Biochemist: A phenylalanine on a strand, with acidic residues nearby, marks this site on a DUF4174 domain-containing protein from Algoriphagus. The binder is a nanobody, and both chains are numbered sequentially.

Target: MVVLSSNPSLSLEDFRWKNRLLVIFGEEAIDKNLLETQLDEIQERKLIIMRFQNEELVFSTDTLDINVESFLKLKSRNPRADWVLIGLDGGVKSSGKSRDLDLLKTFKRIDSMPMRQSEMRKDRENS

Starting nanobody: EVQLVESGGGLVQPGGSLRLSCAASGFNFSRTLMSWVRQAPGKGLEWVATISQSSKNKDYVDSVKGRFTISRDNAKKSLYLQMNSLRAEDTAVYYCAKGAISYSPGVYRGQGTLVTVSS

Predicted structure:
């Protein structure tokens, strides 16, 4: 018997303790050229950037199979936000409008998080 | 194993048309963002177009807007690029890529198909 295997798609909860997420629901305000120059900085922070439009994933900095339903629920819980930043613990750490979205400010916000500061200390000790 | 096989390239005069195809296997094609990227001789990779899983969302680099159309057939696990009004600057190896505008994914693009636009 041949069983059609489908890998389960990743829900929002599947990223807890694995990645920080920048989830964009509004217009994308981050220049794709800037993203290209910052891929190492994005990966160092365990950050995945995703954008949703028309109830589907339209952009991601990783090649993930995403269950959009959990992200639509995230949008409904944050109805005035064009984007949300989610920390490793799965909590919303900041949010705002498209005009306020800035990659370098996002890095600074992540770098202020205790888990991120612990990561940076560990990296210095191992280098 | 992810496999992507491009075809449909060739030599064409300026103003001409070509249709590129990509056969995909080894992943859930119907749930995956797909892209075309290209590499002109002596240049780096340039993103060309991306299509969402439902085809409701398509995005193009400015230089090809109005001339190129990305499409997909999820039942056939196939990605397409219709290229019209071709110009010399479109000369490149064209690659089918799994995902969005991810840079030099290597593992997630095929061998490419050469498009030469020359009079």
């Amino acid at each position: 018997m041949v069983v059609l295997s489908s890998n389960p798609s990743l829900s929002l909860e599947d990223f807890r303790w694995k990645n920080r997420l920048l989830v964009i629901f509004g217009e994308e305000a981050i220049d794709k050229n800037l993203l290209e120059t910052q891929l190492d900085e994005i990966q160092e922070r365990k950050l995945i950037i995703m954008r949703f439009q028309n109830e589907e994933l339209v952009f991601s900095t990783d090649t993930l199979d995403i269950n959009v339903e959990s992200f639509l629920k995230l949008k409904s819980r944050n109805p005035r936000a064009d984007w949300v930043l989610i920390g490793l613990d799965g909590g919303v750490k900041s949010s705002g409008k498209s005009r306020d979205l800035d990659l370098l400010k996002t890095f600074k916000r992540i770098d202020s998080m205790p888990m991120r500061q612990s990561e940076m200390r560990k990296d210095r000790e191992n280098s | 194993e992810v496999q992507l096989v491009e075809s449909g390239g060739g030599l064409v005069q300026p103003g001409g048309s070509l249709r590129l195809s990509c056969a995909a296997s080894g992943f859930n094609f119907s749930r995956t963002l797909m892209s075309w990227v290209r590499q002109a001789p002596g240049k780096g990779l340039e993103w060309v177009a991306t299509i969402s899983q439902s085809s409701k969302n398509k995005d193009y680099v400015d230089s090809v807007k109005g001339r190129f159309t990305i499409s997909r057939d999820n039942a056939k696990k196939s990605l397409y690029l219709q290229m019209n009004s071709l110009r010399a600057e479109d000369t490149a190896v064209y690659y089918c890529a799994k995902g969005a505008i991810s840079y030099s994914p290597g593992v997630y693009r095929g061998q490419g198909t050469l498009v030469t636009v020359s009079s």

Structural biologist: That is target F59. Every structure and binding change we discuss is computed from a model of the interface, not measured.

Biochemist: Binder Y103, in CDR3, rests against target L39. After Y103A, does the nanobody bind more or less avidly?

Structural biologist: More avidly, the model suggests, so Y103A is carried forward. Alanine only grazes target E36 and L39; the ring may have crowded that helix.

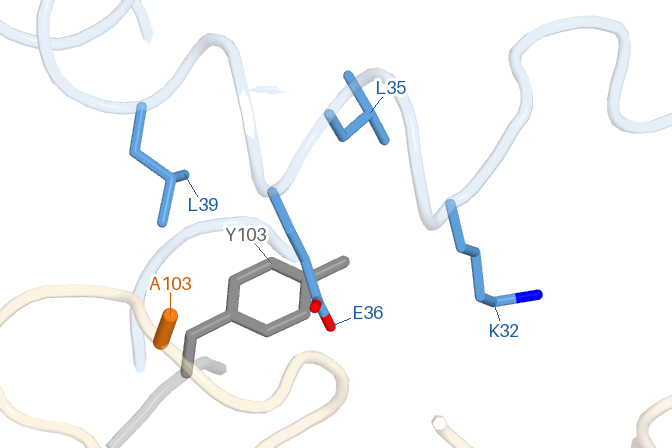
Y103A beside target K32, L35, E36 and L39, with the old side chain gray, the new one orange and target residues blue. In every panel, a dashed line is a polar contact in that particular model; the text counts only contacts that most of the models share.

Biochemist: Neighboring S104 now touches target L39. If we make S104L, do we lose affinity?

Structural biologist: No, predicted affinity is about the same, and serine stays. Leucine brushes target T61 and T63 while binder P105 leaves target Q43, perhaps an even trade.

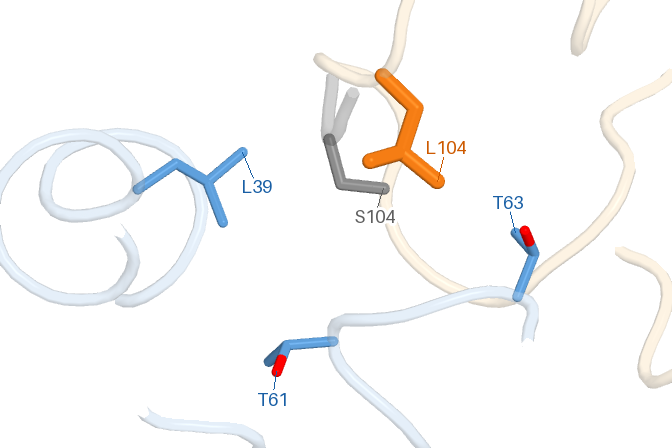
S104L near target L39, T61 and T63.

Biochemist: Binder I101 nestles among target E36, L39, F59 and T61, and S104 meets target L39. How does I101D with S104G change affinity?

Structural biologist: It probably lowers it sharply, with no reliable complex predicted. Burying a charge beside target F59 and E36 seems costly, though glycine may also loosen the loop.

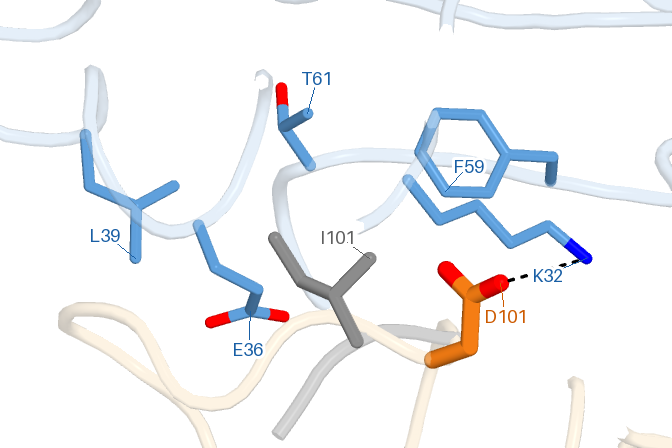
I101D among target K32, E36, L39, F59 and T61.

Biochemist: In CDR1, R31 forms a salt bridge with target D65. Which way does binding move with R31Y?

Structural biologist: Downward, in the prediction. Tyrosine still lies against D65 but cannot pair with its charge, a plausible cause.

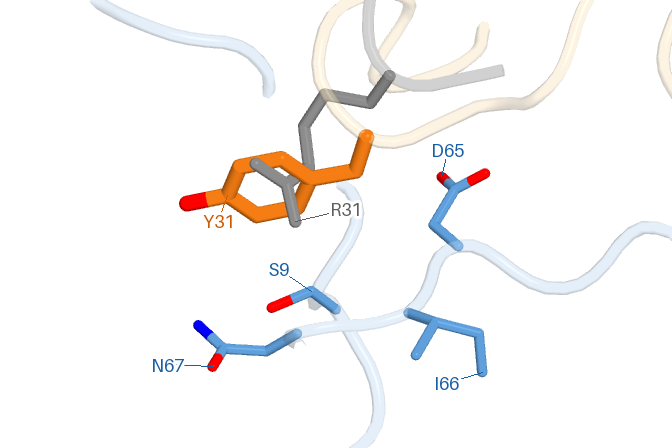
R31Y near target S9, D65, I66 and N67.

Biochemist: Binder S54 and S102 hydrogen-bond to target E56 and E36, respectively. Which binds more tightly, S54G with S102A or the best design so far?

Structural biologist: The best design so far, as modelled. Both positions keep their backbone hydrogen bonds but lose those from their hydroxyls, which likely suited the carboxylates.

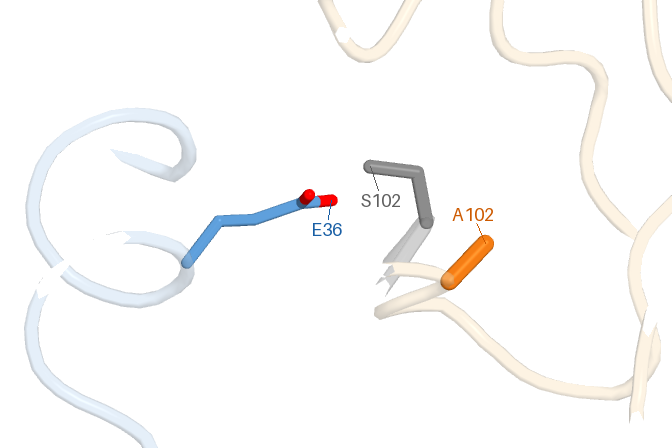
S102A beside target E36.

Biochemist: I101 sits against the target's F59 patch, while A103 skims its helix. After I101F with A103V, is binding more or less avid?

Structural biologist: Less avid, by prediction. Phenylalanine keeps isoleucine's partners and valine presses on target E36, but binder S102 loses its backbone bond to E36. The added bulk may displace the loop.

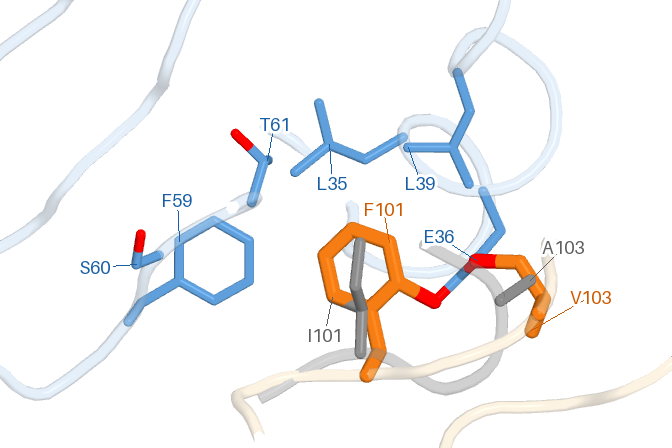
I101F and A103V near target E36, L39, F59 and T61.

Biochemist: In CDR2, N57 hydrogen-bonds to target Q53, N54 and E56 and touches V58. Does N57M cost affinity?

Structural biologist: Yes, predicted affinity falls steeply, and no convincing binding mode emerges. Methionine lacks the amide that presumably organizes this polar network.

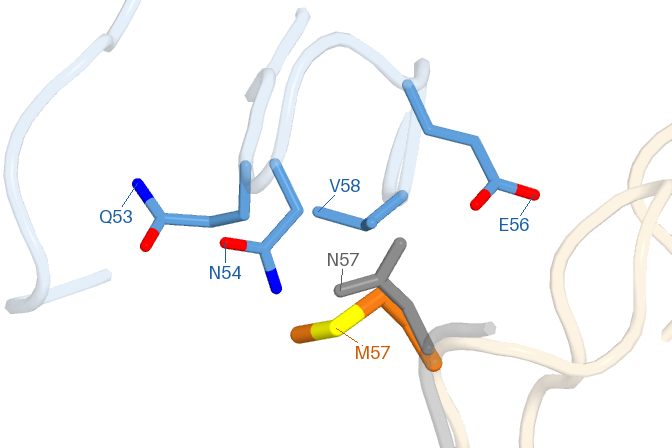
N57M beside target Q53, N54, E56 and V58.

Biochemist: Binder R31 pairs with target D65, and binder A100 touches target F59. What does R31N with A100P do to affinity?

Structural biologist: It is expected to lower it greatly. Asparagine hardly reaches D65; proline contacts target F59 and S60, while binder S102 loses a hydrogen bond to target E36. Lost charge pairing or a constrained backbone could be responsible.

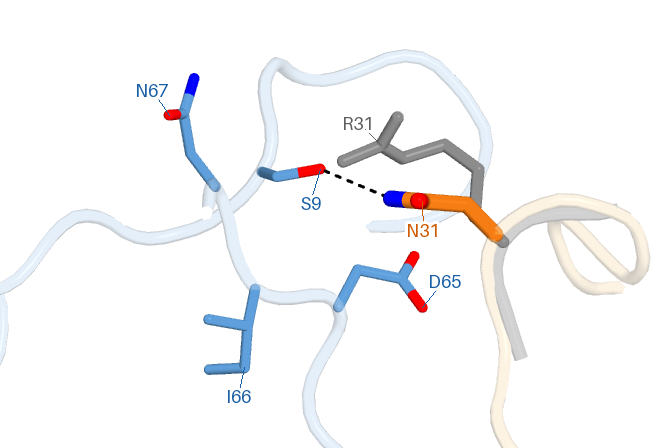
R31N near target S9, D65, I66 and N67.

Biochemist: A100 and I101 both lean on target F59. In which direction does A100S with I101D take binding?

Structural biologist: Downward: modelled binding deteriorates. Serine keeps the F59 contact and adds a hydrogen bond to the target's S60 backbone, but aspartate scarcely touches the patch. Both designs containing I101D lose ground, suggesting the charge is unwelcome.

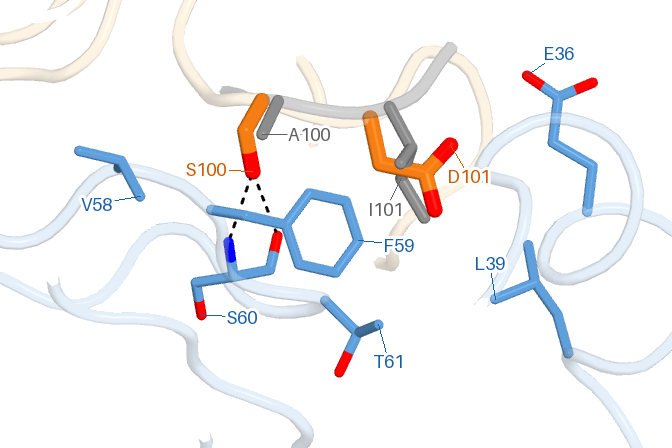
I101D and A100S near target E36, F59 and S60.

Biochemist: In CDR1, L33 lies across target L57, V58 and F59. Compare L33G with the best design so far: which holds more tightly?

Structural biologist: The best design so far, by a wide predicted margin. The variant cannot be placed with confidence, probably because glycine leaves that hydrophobic strand uncovered.

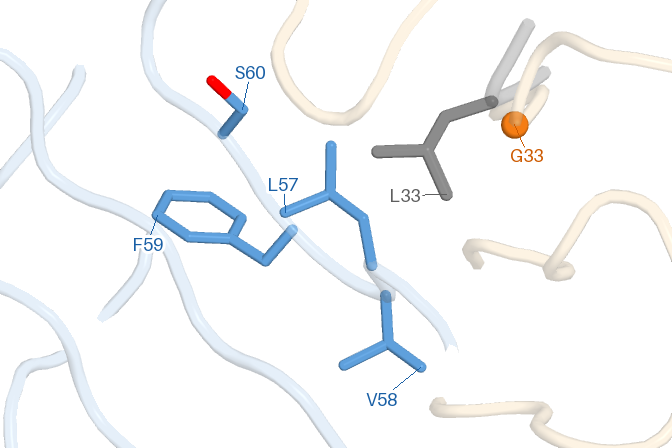
L33G against target L57, V58, F59 and S60.

Biochemist: Binder S52 touches and hydrogen-bonds to target E56. Does S52H bind more or less avidly?

Structural biologist: Far less avidly, the prediction says, with no dependable arrangement of the chains. Histidine may be too large for a spot that fits a hydroxyl.

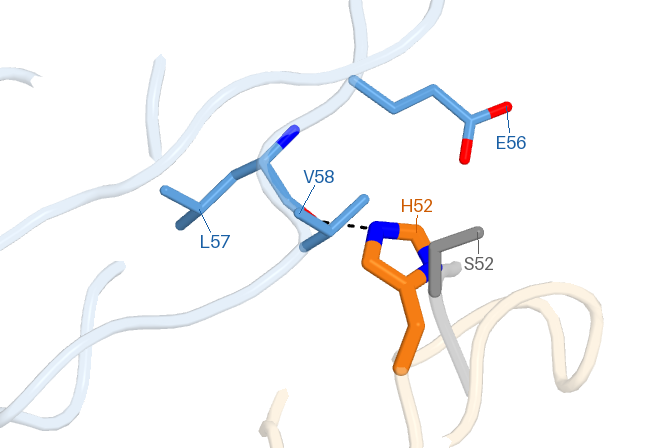
S52H beside target E56, L57 and V58.

Biochemist: S54 also bonds to target E56, and I101 covers the target's F59 patch. If we make S54D with I101V, do we lose affinity?

Structural biologist: Yes, a great deal in the model, which settles on no clear complex. Aspartate could repel E56 and valine could underfill the patch; their effects cannot be separated.

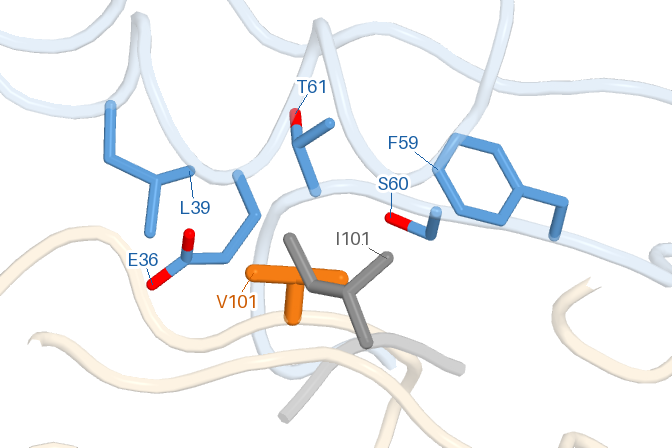
I101V among target E36, L39, F59 and T61.

Biochemist: Again take S54, bonded to target E56, along with A103, lightly touching target E36 and L39. How does S54N with A103V change affinity?

Structural biologist: It probably lowers it severely; the predicted placement is too uncertain to read contacts. Both mutations add bulk where space may be tight.

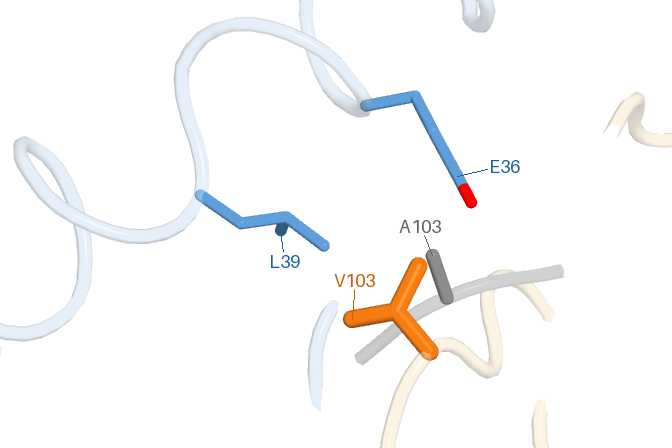
A103V near target E36 and L39.

Biochemist: S54 holds target E56 through both backbone and side chain. Which way does binding go with S54G alone?

Structural biologist: Downward, as computed. Only the backbone bond survives, and binder R31 loses its salt bridge to target D65. With this mutation isolated, the hydroxyl appears useful in itself.

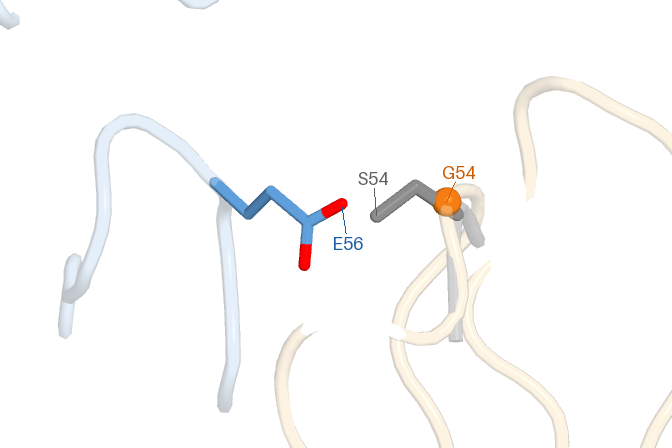
S54G beside target E56.

Biochemist: Binder T32 has no steady partner, while I101 contacts target E36, L39, F59 and T61. Which binds more tightly, T32S with I101L or the best design so far?

Structural biologist: The variant is predicted to, so both mutations join Y103A. Serine grazes target D65, and leucine keeps all those partners except L39. Binder K98 gains a hydrogen bond to the target's T63 backbone, although binder R31 loses its salt bridge. The loops may settle more favorably, but neither mutation can claim the credit alone.

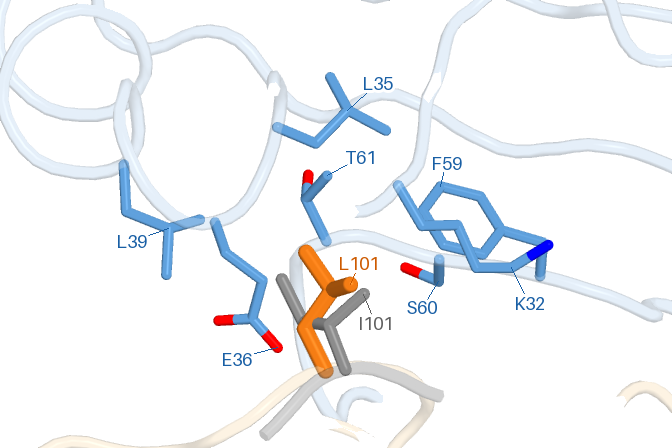
I101L among target E36, L39, F59 and T61.

Biochemist: Now L101 touches target E36, F59 and T61, and binder S102 hydrogen-bonds to E36. After L101S with S102P, is binding more or less avid?

Structural biologist: Less avid, it seems from the model. Serine touches F59 and bonds to the target's S60 backbone; proline contacts target K32, E36 and F59 but cannot donate hydrogen bonds. That loss and the smaller side chain at 101 likely outweigh the gains.

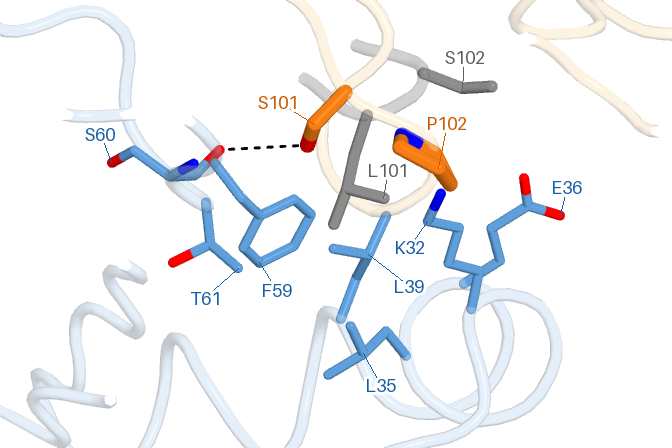
L101S and S102P near target K32, E36, F59 and S60.

Biochemist: Binder L33 covers target L57 through F59, and binder S52 bonds to target E56. Does L33Q with S52R sacrifice affinity?

Structural biologist: Yes, computed affinity plunges, leaving no trustworthy pose. As with L33G and S52H, removing hydrophobic cover and crowding E56 are plausible causes.

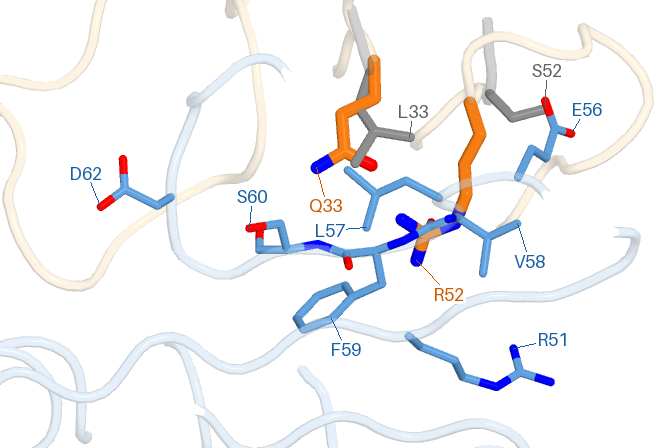
L33Q and S52R laid onto the earlier design's pose, near target E56, L57, V58 and F59.

Biochemist: A100 rests on target F59, and S104 now lacks a steady contact. For A100S with S104L, what is the direction of any change?

Structural biologist: Upward: predicted binding improves greatly, and both are kept. Serine retains F59, hydrogen-bonds to the target's S60 backbone, and bonds through its own backbone to target K32, which loses its salt bridge with binder D59. Leucine just brushes target L39, T61 and T63. The new hydrogen bonds may explain the gain, since S104L changed little earlier, but neither mutation appears alone in this background.

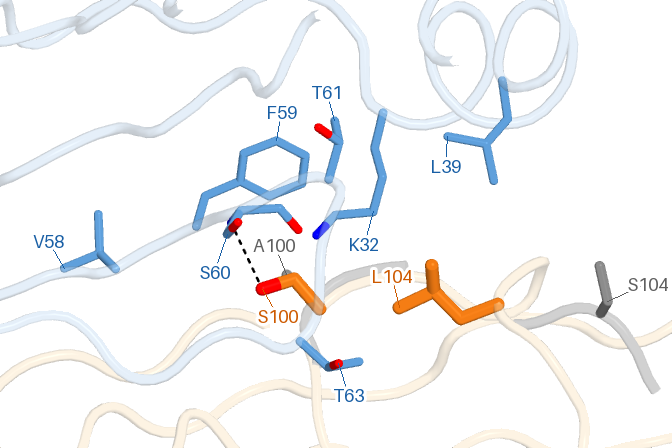
A100S and S104L near target K32, L39, F59, S60, T61 and T63.

Biochemist: Which design is best overall?

Structural biologist: That one, carrying T32S, A100S, I101L, Y103A and S104L. Its interface is confidently modelled, and it is predicted to bind far better than the starting nanobody.

Final sequence: EVQLVESGGGLVQPGGSLRLSCAASGFNFSRSLMSWVRQAPGKGLEWVATISQSSKNKDYVDSVKGRFTISRDNAKKSLYLQMNSLRAEDTAVYYCAKGSLSALPGVYRGQGTLVTVSS

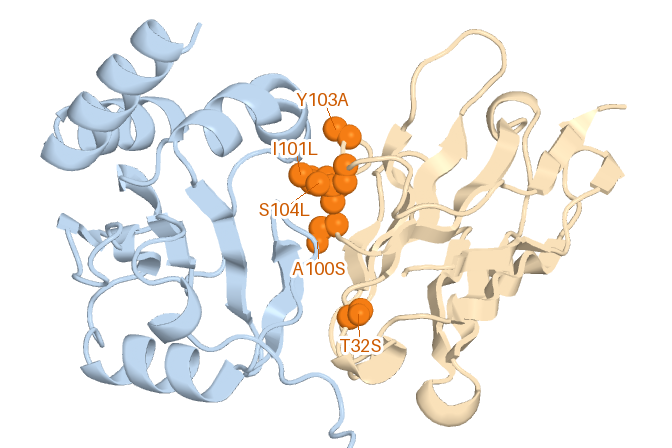
The final complex, with the target pale blue, the binder pale orange and side chains that differ from the start as orange spheres.

Biochemist: What does this target want from a binder?

Structural biologist: The predictions favor aliphatic side chains around target F59, supplied by binder L33 and L101, surrounded by small hydrogen-bonding residues. Binder S52, S54 and N57 hold target E56, binder S102 holds target E36, and binder S100 reaches the target's S60 backbone. Target D65 is met by binder R31, S32 and K98, with the lysine providing the final salt bridge. Beside the target's helix, alanine is favored over tyrosine at binder position 103.

They disfavor removing the binder's side chain at 33, enlarging 52, or giving up the hydroxyl at 54, the amide at 57 or the arginine at 31. Acidic, small or aromatic residues at 101 also look unpromising, though that evidence comes entirely from paired mutations.